A binder for this site on a gammaproteobacterial 3-hydroxyacyl-ACP dehydratase has a mixed chemical problem to solve. Exposed strand edges offer backbone hydrogen bonds, while the neighbouring helices and loops intersperse greasy side chains with charged and polar ones. The starting design is an 89-residue minibinder. Every structure and every effect on binding here is computed, not measured.

Target: MKFEVNALIDRVVELAEWESILCISTVPEQSPLFDGHFPGNPIVPGVLLVESMAQASGYLYMLSSGFERMPYLVNIRSAKFKRFVCPGDVLDISSQLTHRGDGYLLYKAQIHCSQVVATAEFMLRLMDFPNAVLKDSVIGSVTKAKENK

Starting binder and first baseline: SFFLFLYIYAEGGDGMSLNEIIDRLFEQIPDNEELERLKEEVKEALSEQDDEFFKPLDESDNYDVIVVKEKDPETGTKYLTLAIYRKNQ

Modelled complex:
Amino acid sequence: MKFEVNALIDRVVELAEWESILCISTVPEQSPLFDGHFPGNPIVPGVLLVESMAQASGYLYMLSSGFERMPYLVNIRSAKFKRFVCPGDVLDISSQLTHRGDGYLLYKAQIHCSQVVATAEFMLRLMDFPNAVLKDSVIGSVTKAKENK
Amino acid sequence: SFFLFLYIYAEGGDGMSLNEIIDRLFEQIPDNEELERLKEEVKEALSEQDDEFFKPLDESDNYDVIVVKEKDPETGTKYLTLAIYRKNQ
């Protein structure tokens, strides 16, 4: 089963530029994704939990740098899934920048829903935006999340 | 978005082995030389661990792959979830 994944971050709650970010993401009550994972027992796939932490980390970079470059998830050093995430869950996604390298960034991130549900450590690679249309779209999505509520 | 594709497969559930699923997935991507190395790395990594697993495949210039082994808590059925991330679009 194949899905295209879009923006997962609904709101940026806290931002300390070049240091940390706290975001909120609400799991939809219904999604075609849950038809396959799992039939009759809808649970968010672990790869989407990692992707949500990576997007929050990318938001931290883009808001800190003024959208200088585009971050891509390229290396997962570790990830741990402690509790299932279900439709309707409201996720607190926090990320901390741990290292700024030449063209890459390292992060530690976690997701809370009453308790810690997932943790990960990973690298984002910084690439040029491929074109102005994509850059404007990304700015729009990140700015919307930052200004929400 | 950060993902190019997300794939969800039940281990043994649709008559395809894990290796066949991986082979079919990588055939959909046009450039083969770099993909062949990534494909074999994914197969090796998945054969080495029983629990939740991520393989960071950052040696490719054009692709990254994220893999998680998961289990349906109700049925015990094992699943593989894969995200293939295409760089440089």
């Amino acid at each position: 089963m194949k899905f295209e994944v879009n923006a997962l971050i609904d709101r940026v709650v806290e931002l300390a530029e070049w240091e940390s970010i706290l975001c909120i993401s609400t799991v939809p009550e219904q999604s075609p994704l849950f038809d396959g994972h799992f039939p009759g027992n809808p649970i968010v796939p672990g790869v989407l939990l990692v992707e949500s932490m990576a997007q929050a980390s990318g938001y931290l970079y883009m808001l800190s740098s003024g959208f200088e470059r585009m971050p891509y998830l390229v290396n997962i050093r570790s990830a741990k899934f402690k509790r299932f995430v279900c439709p309707g869950d409201v996720l607190d996604i926090s990320s901390q920048l741990t290292h700024r390298g030449d063209g890459y960034l390292l992060y530690k991130a976690q997701i809370h829903c009453s308790q810690v549900v997932a943790t990960a450590e990973f690298m984002l690679r910084l690439m040029d935006f491929p074109n102005a249309v994509l850059k404007d779209s990304v700015i729009g999505s990140v700015t919307k999340a930052k200004e929400n509520k | 978005s950060f993902f190019l594709f997300l794939y969800i497969y039940a281990e043994g559930g649709d008559g395809m082995s894990l290796n066949e699923i991986i082979d079919r997935l990588f055939e959909q991507i046009p450039d083969n030389e770099e993909l062949e190395r990534l494909k074999e790395e994914v197969k090796e990594a998945l054969s080495e661990q029983d629990d939740e697993f991520f393989k960071p495949l950052d040696e490719s210039d054009n692709y990254d792959v994220i893999v998680v082994k998961e289990k349906d808590p109700e049925t015990g059925t094992k699943y593989l979830t894969l995200a293939i991330y295409r760089k440089n679009q």

## Variant 1

The edits are L6Q, D58E and E70H. Binder L6 pairs backbones with target F3 and contacts V47 and L48. D58 grazes the target, and E70 hydrogen-bonds to target H37 and G46. Introducing these edits lowers predicted affinity. No reliable pose emerges, so the cause is unclear.

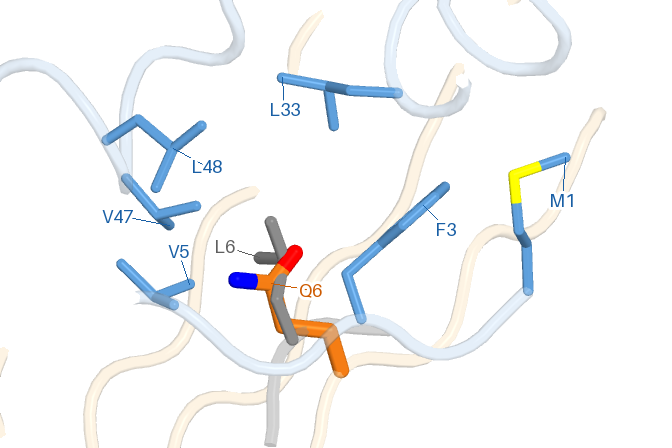
L6Q overlaid on the earlier pose near target F3, V47 and L48, with the old side chain gray, the new orange and target residues blue. These views use one predicted model apiece and draw its polar contacts as dashes; the discussion ignores those that don't recur across predictions.

## Variant 2

V68M, D72N and E74K alter residues touching target V47, F38 and N41, respectively. For modelled binding, the set is beneficial and becomes the baseline. M68 additionally reaches target G46 and F81, while N72 and K74 keep their predecessors' partners. Methionine's reach may help, though the altered charge could too.

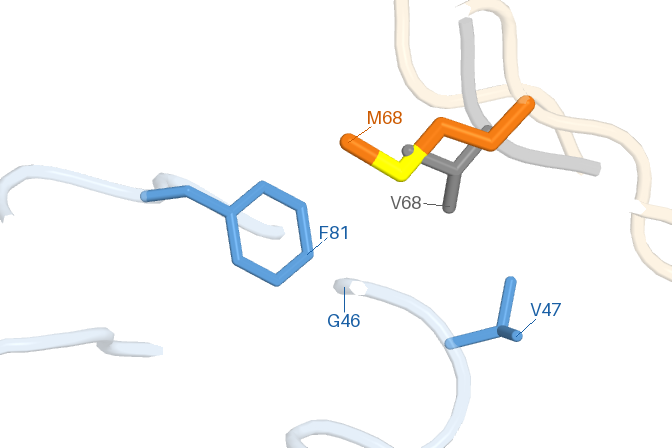
V68M with target G46, V47 and F81.

## Variant 3

Next come Y7L, I8Y and F54P. Y7 touches target K2, I8 pairs backbones with target M1, and F54 has no stable partner in this baseline. On this prediction, binding would be weaker. P54 finds target A79 and F81, but both L6 and position 8 lose their backbone pairing, a plausible cause.

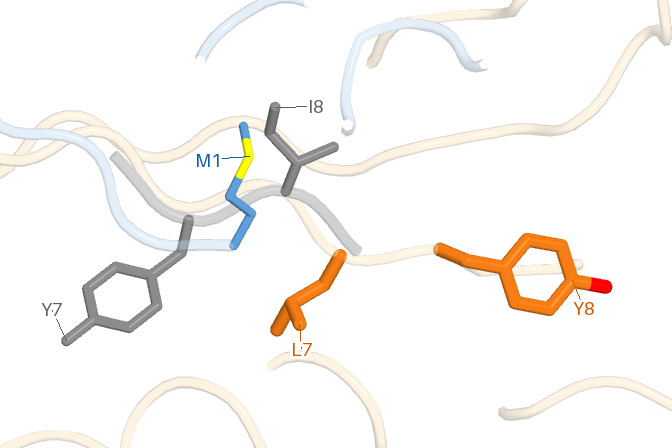
I8Y and Y7L near target M1, with the old binder overlaid on the new pose.

## Variant 4

A83L enlarges a strand residue resting on target V47. The edit appears to boost computed binding and is carried forward. L83 keeps that contact and adds target E51, probably filling space that alanine leaves empty.

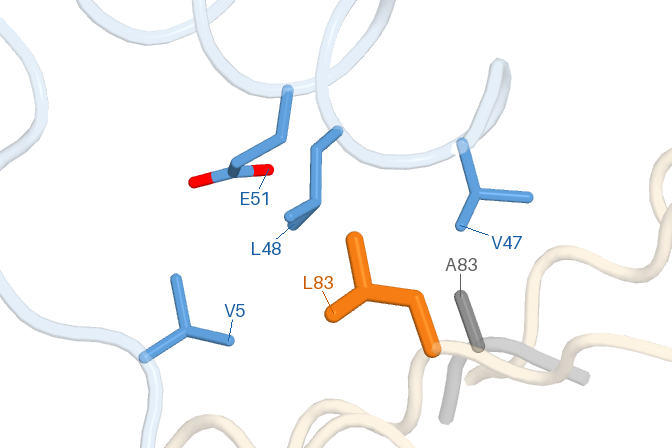
A83L with target V5, V47, L48 and E51.

## Variant 5

I8P replaces a residue that pairs with target M1 and touches target F3 and H37. Predicted affinity falls sharply. P8 holds no lasting contact, and binder L4 loses its pairing with target V5. Proline lacks a backbone NH, which likely disrupts the strand.

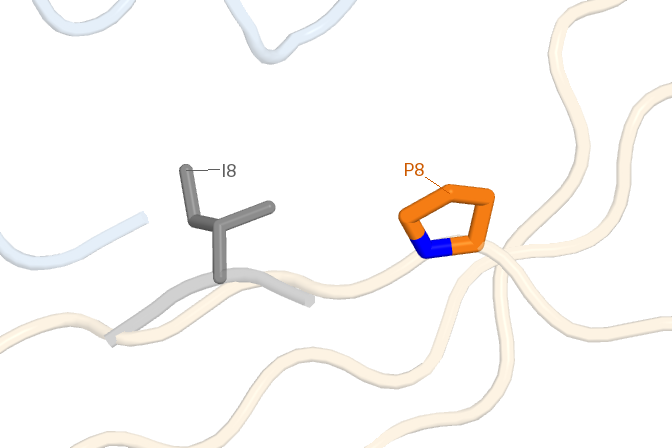
I8P, with the old binder overlaid on the new pose and no target residue close enough to draw.

## Variant 6

The edits are S1D, L6Y and P73S. S1 hydrogen-bonds to target E4 and N6, L6 pairs with target F3, and P73 rests on target F38, I43 and F84. For predicted binding, the combination is strongly detrimental. D1 and S73 find hydrogen bonds, but Y6 only grazes the target and S73 leaves target F38 and I43. Lost nonpolar packing may contribute.

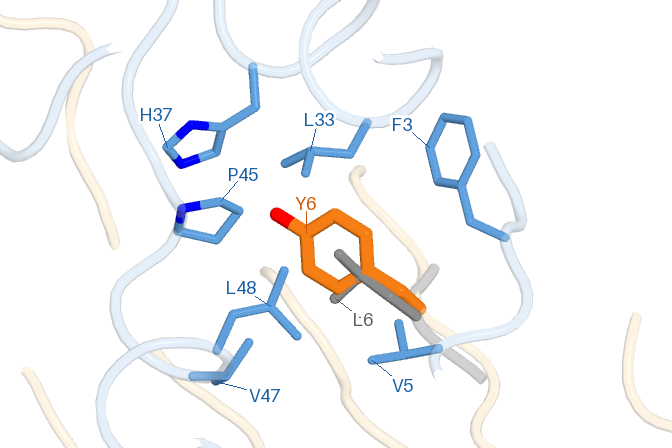
L6Y with target F3, V47 and L48.

## Variant 7

F53D, K55F and D64R change residues near one target strand: F53 contacts its I76 and A79, K55 its V74 and I76, and D64 brushes its L73 and V74. The model expects weaker binding. The pose shifts, and R64 meets target L73 while D53 and F55 disengage. Aspartate probably suits this greasy patch poorly.

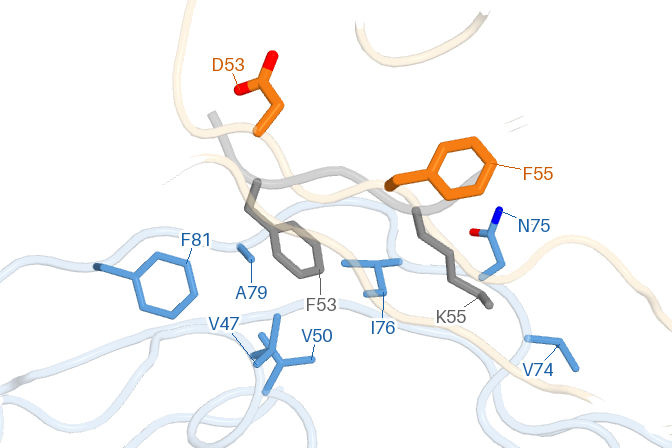
F53D and K55F with target V74, I76, A79 and F81.

## Variant 8

L4R, L6F and I8Y replace residues that pair with target V5, F3 and M1, respectively. Together they appear neutral for computed binding, and the baseline stays. The pose moves: R4 skims target E4, F6 contacts it, and Y8 touches target M1. Binder F5 now pairs with target V5, perhaps offsetting the losses.

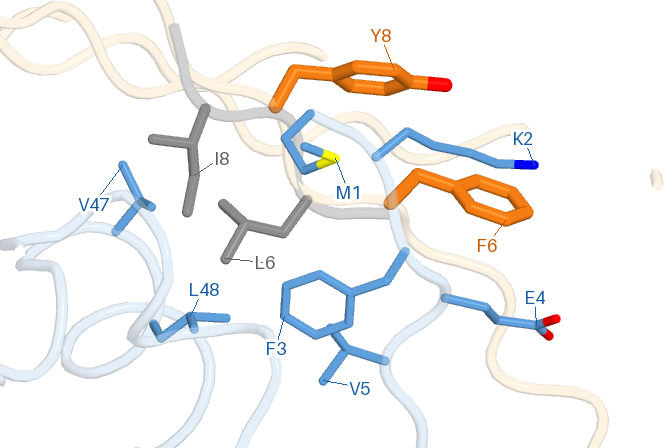
L6F and I8Y with target M1, K2, F3 and E4.

## Variant 9

The edits are S1D, P30K and D64N. S1 bonds to target E4 and N6, while P30 and D64 make only glancing contacts. Introducing them decreases predicted affinity. N64 gains a hydrogen bond to target L73, K30 has no partner, and D1 drifts toward target S137. Repulsion from target E4 might displace the aspartate.

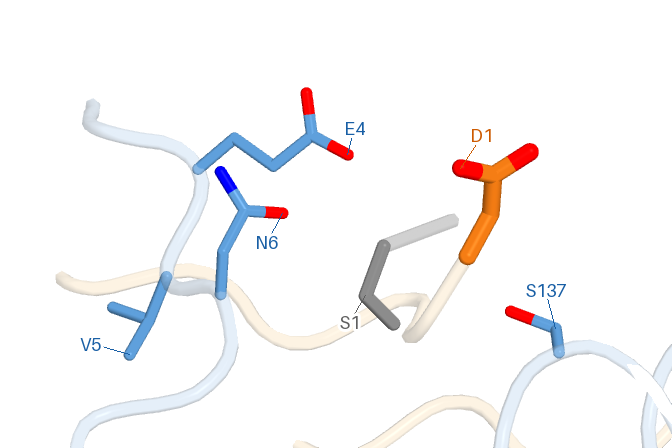
S1D with target E4, N6 and S137.

## Variant 10

F3L, F53E and Y79F alter residues touching target L134, target I76 and A79, and target F38, respectively. The set is highly detrimental to modelled binding. F79 adds target P39, but L3 scarcely makes contact and E53 detaches. Again an acid at 53 accompanies a loss, although it is never tested alone.

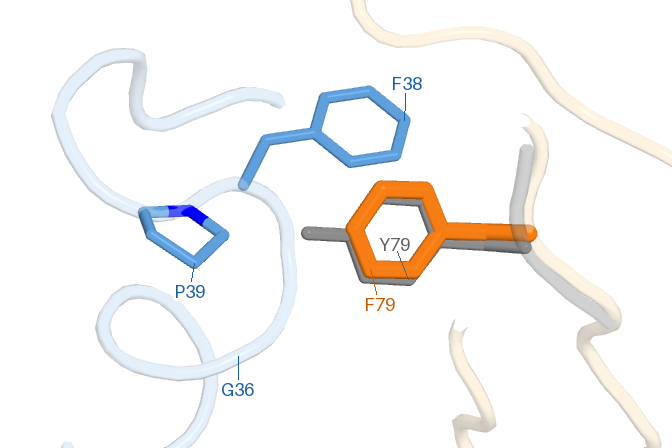
Y79F with target G36, F38 and P39.

## Variant 11

The edits are L4K, Y7L and I66L. L4 contacts target V5 and E51, Y7 target K2, and I66 target V47 and I76. On this prediction, binding would be stronger, so all three are kept. K4 retains its backbone pairing and forms a salt bridge with target E51. L7 stays on target K2, and L66 meets target V47, V50 and L73. Charge pairing and better packing could both contribute.

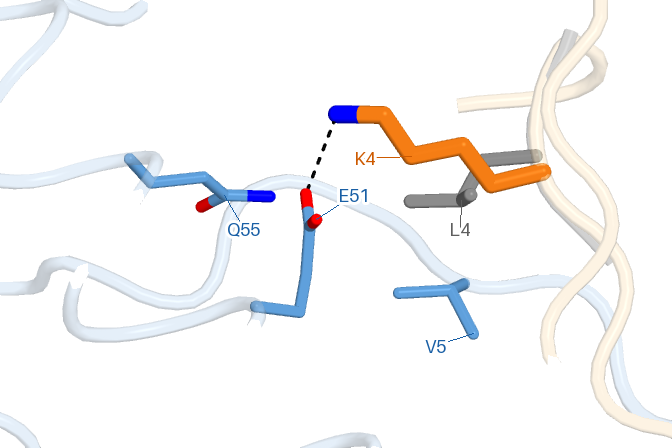
L4K with target V5, E51 and Q55.

## Variant 12

Next are L6F, K71R and Y79F. L6 pairs with target F3 and touches P45 and L48 there, K71 grazes target F38, and Y79 leans on it. Computed binding appears unchanged, and the edits are dropped. F6 contacts target K2, F3 and E4 without backbone pairing, R71 remains peripheral, and F79 adds target H37. Gains and losses may cancel.

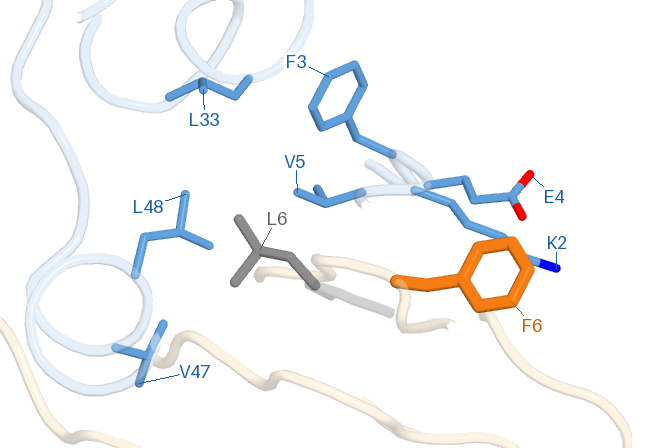
L6F with target K2, F3, E4 and L48.

## Variant 13

K4H, I29T and M68L replace the salt bridge to target E51, a contact with target K2, and the residue against target G46 and F81. Predicted affinity decreases. L68 keeps methionine's partners, but H4 loses both bridge and backbone pairing, and T29 lets go. Those losses are plausible causes.

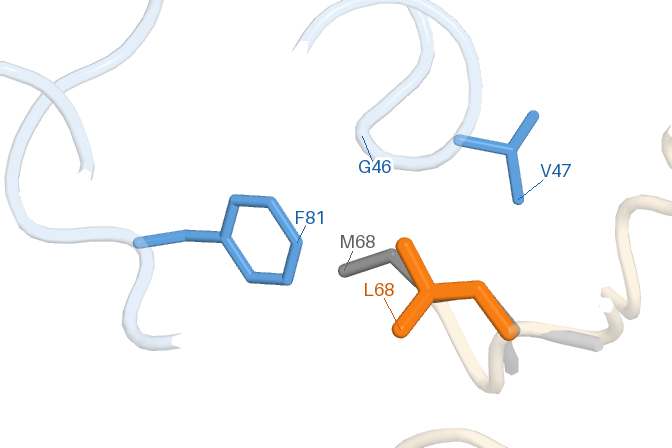
M68L with target G46, V47 and F81.

## Variant 14

The edits are F5A, L6F and E41I. F5 touches target K2, L6 pairs with target F3, and E41 has no stable target partner. For modelled binding, the set is beneficial and becomes the baseline. The strand slips by one residue: A5 pairs with target V5, L7 takes over target F3, and F6 lies on target K2 and E4. Binder S1 reaches target E51, Y72 and L73, while I41 stays uninvolved. The new register may explain the gain, but no edit is isolated.

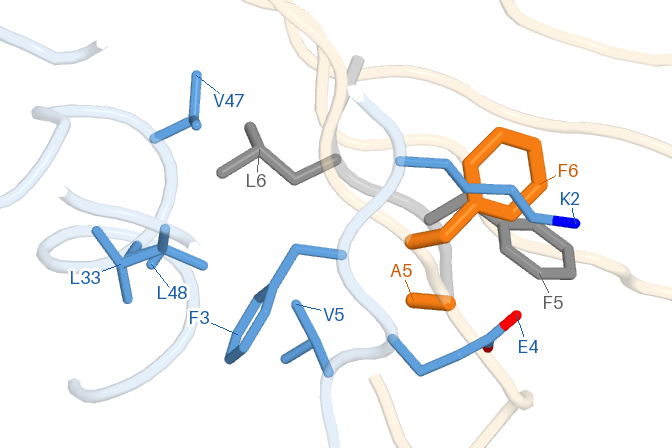
L6F and F5A with target K2, F3, E4 and V5.

## Variant 15

Y9I, E33P and F54P come next. Y9 hydrogen-bonds to the backbone of target L33 and G36, and the others have no stable partners. Binding is expected to weaken. I9 pairs with target M1 instead, and neither proline engages. Losing tyrosine's hydroxyl may matter, as may proline in a binder helix at 33.

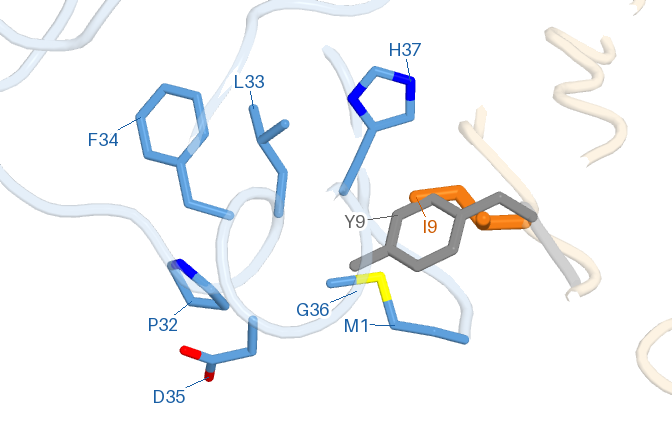
Y9I with target M1, L33, G36 and H37.

## Variant 16

The edits are F6K, I8V and M68V. F6 and I8 lie against target K2, and M68 against target G46 and F81. The trio appears to compromise computed binding. K6 and V8 make only glancing contacts, and V68 trades target G46 for V47. Reduced packing is a likely reason.

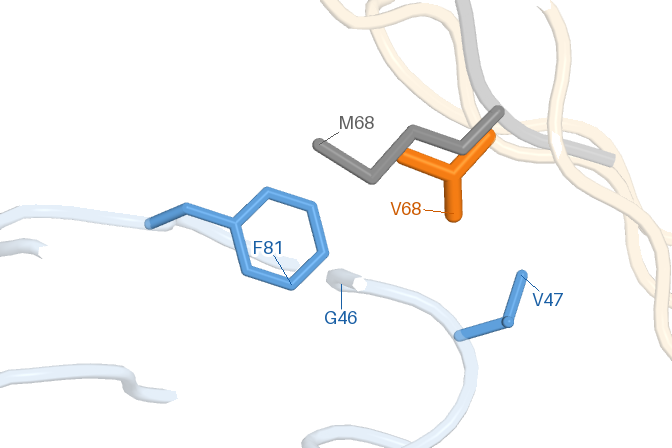
M68V with target G46, V47 and F81.

## Variant 17

K4R changes a residue that has no stable partner since the strand slipped. Predicted affinity is essentially unchanged, so lysine stays. R4 forms a salt bridge with target E4, but such a pairing may barely repay the cost of shedding water.

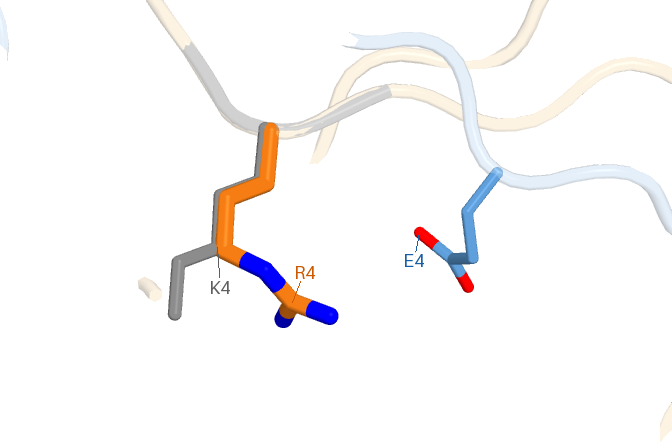
K4R with target E4.

## Variant 18

The edits are K55I, P73L and K74Q. K55 touches target V74 and I76, P73 target F38, I43 and F84, and K74 target N41. They are detrimental to modelled binding. Of those target partners, I55 keeps only I76, L73 only F84, and Q74 keeps N41. Proline's compact ring may fit this loop better.

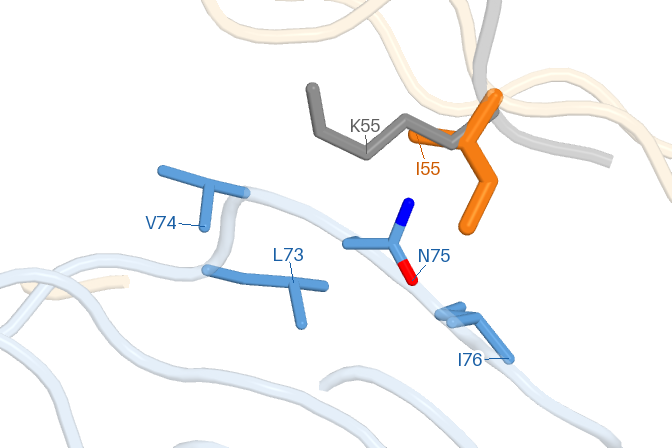
K55I with target L73, V74, N75 and I76.

## Variant 19

I8Y, K71R and K74F alter residues touching target K2, brushing target F38 and touching target N41, respectively. On this prediction, binding would be weaker. Y8 adds target M1, R71 stays peripheral, and F74 adds target F38 and I43. Binder L7, however, loses target P45 and L48, which may outweigh those gains.

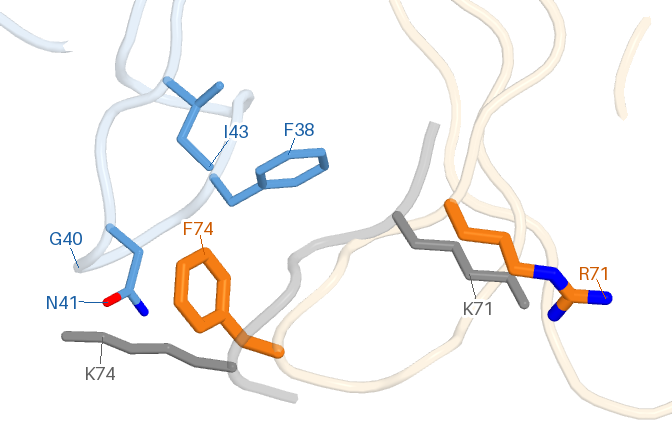
K74F and K71R with target F38, N41 and I43.

## What the target wants

The best design is variant 14, predicted to bind far better than the start, with a confidently modelled interface. It carries L4K, F5A, L6F, Y7L, E41I, I66L, V68M, D72N, E74K and A83L.

Final binder: SFFKAFLIYAEGGDGMSLNEIIDRLFEQIPDNEELERLKEIVKEALSEQDDEFFKPLDESDNYDVLVMKEKNPKTGTKYLTLLIYRKNQ

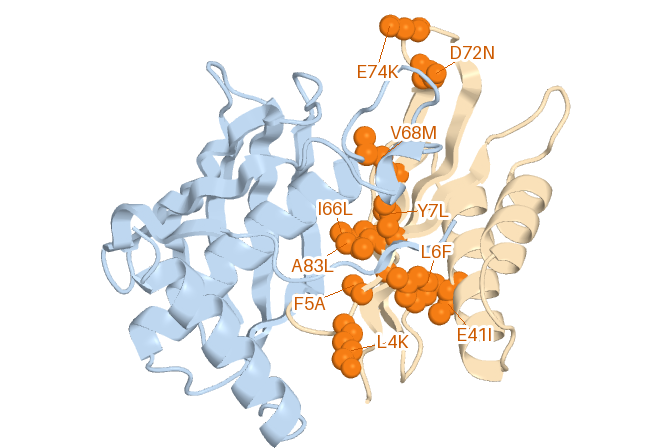
The final complex, with the target pale blue, the binder pale orange and changed side chains as orange spheres.

The predictions favor a binder strand paired with target F3 and V5, through L7 and A5, with Y9 bonding to the loop at target L33 and G36. Aromatic F2 and F3 cover the region around target M70. Nonpolar F53, L66, M68 and L83 cover the patch spanning target V47, V50 and F81, and P73 fits against target F38, I43 and F84. Polar side chains supply hydrogen bonds: E70 to target H37, N72 to target N41, and Y85 to target E51.

The predictions argue against proline at binder position 8 and, less firmly because edits are combined, against acids at 1 or 53 and replacing P73. An added contact or salt bridge does not by itself ensure better predicted binding.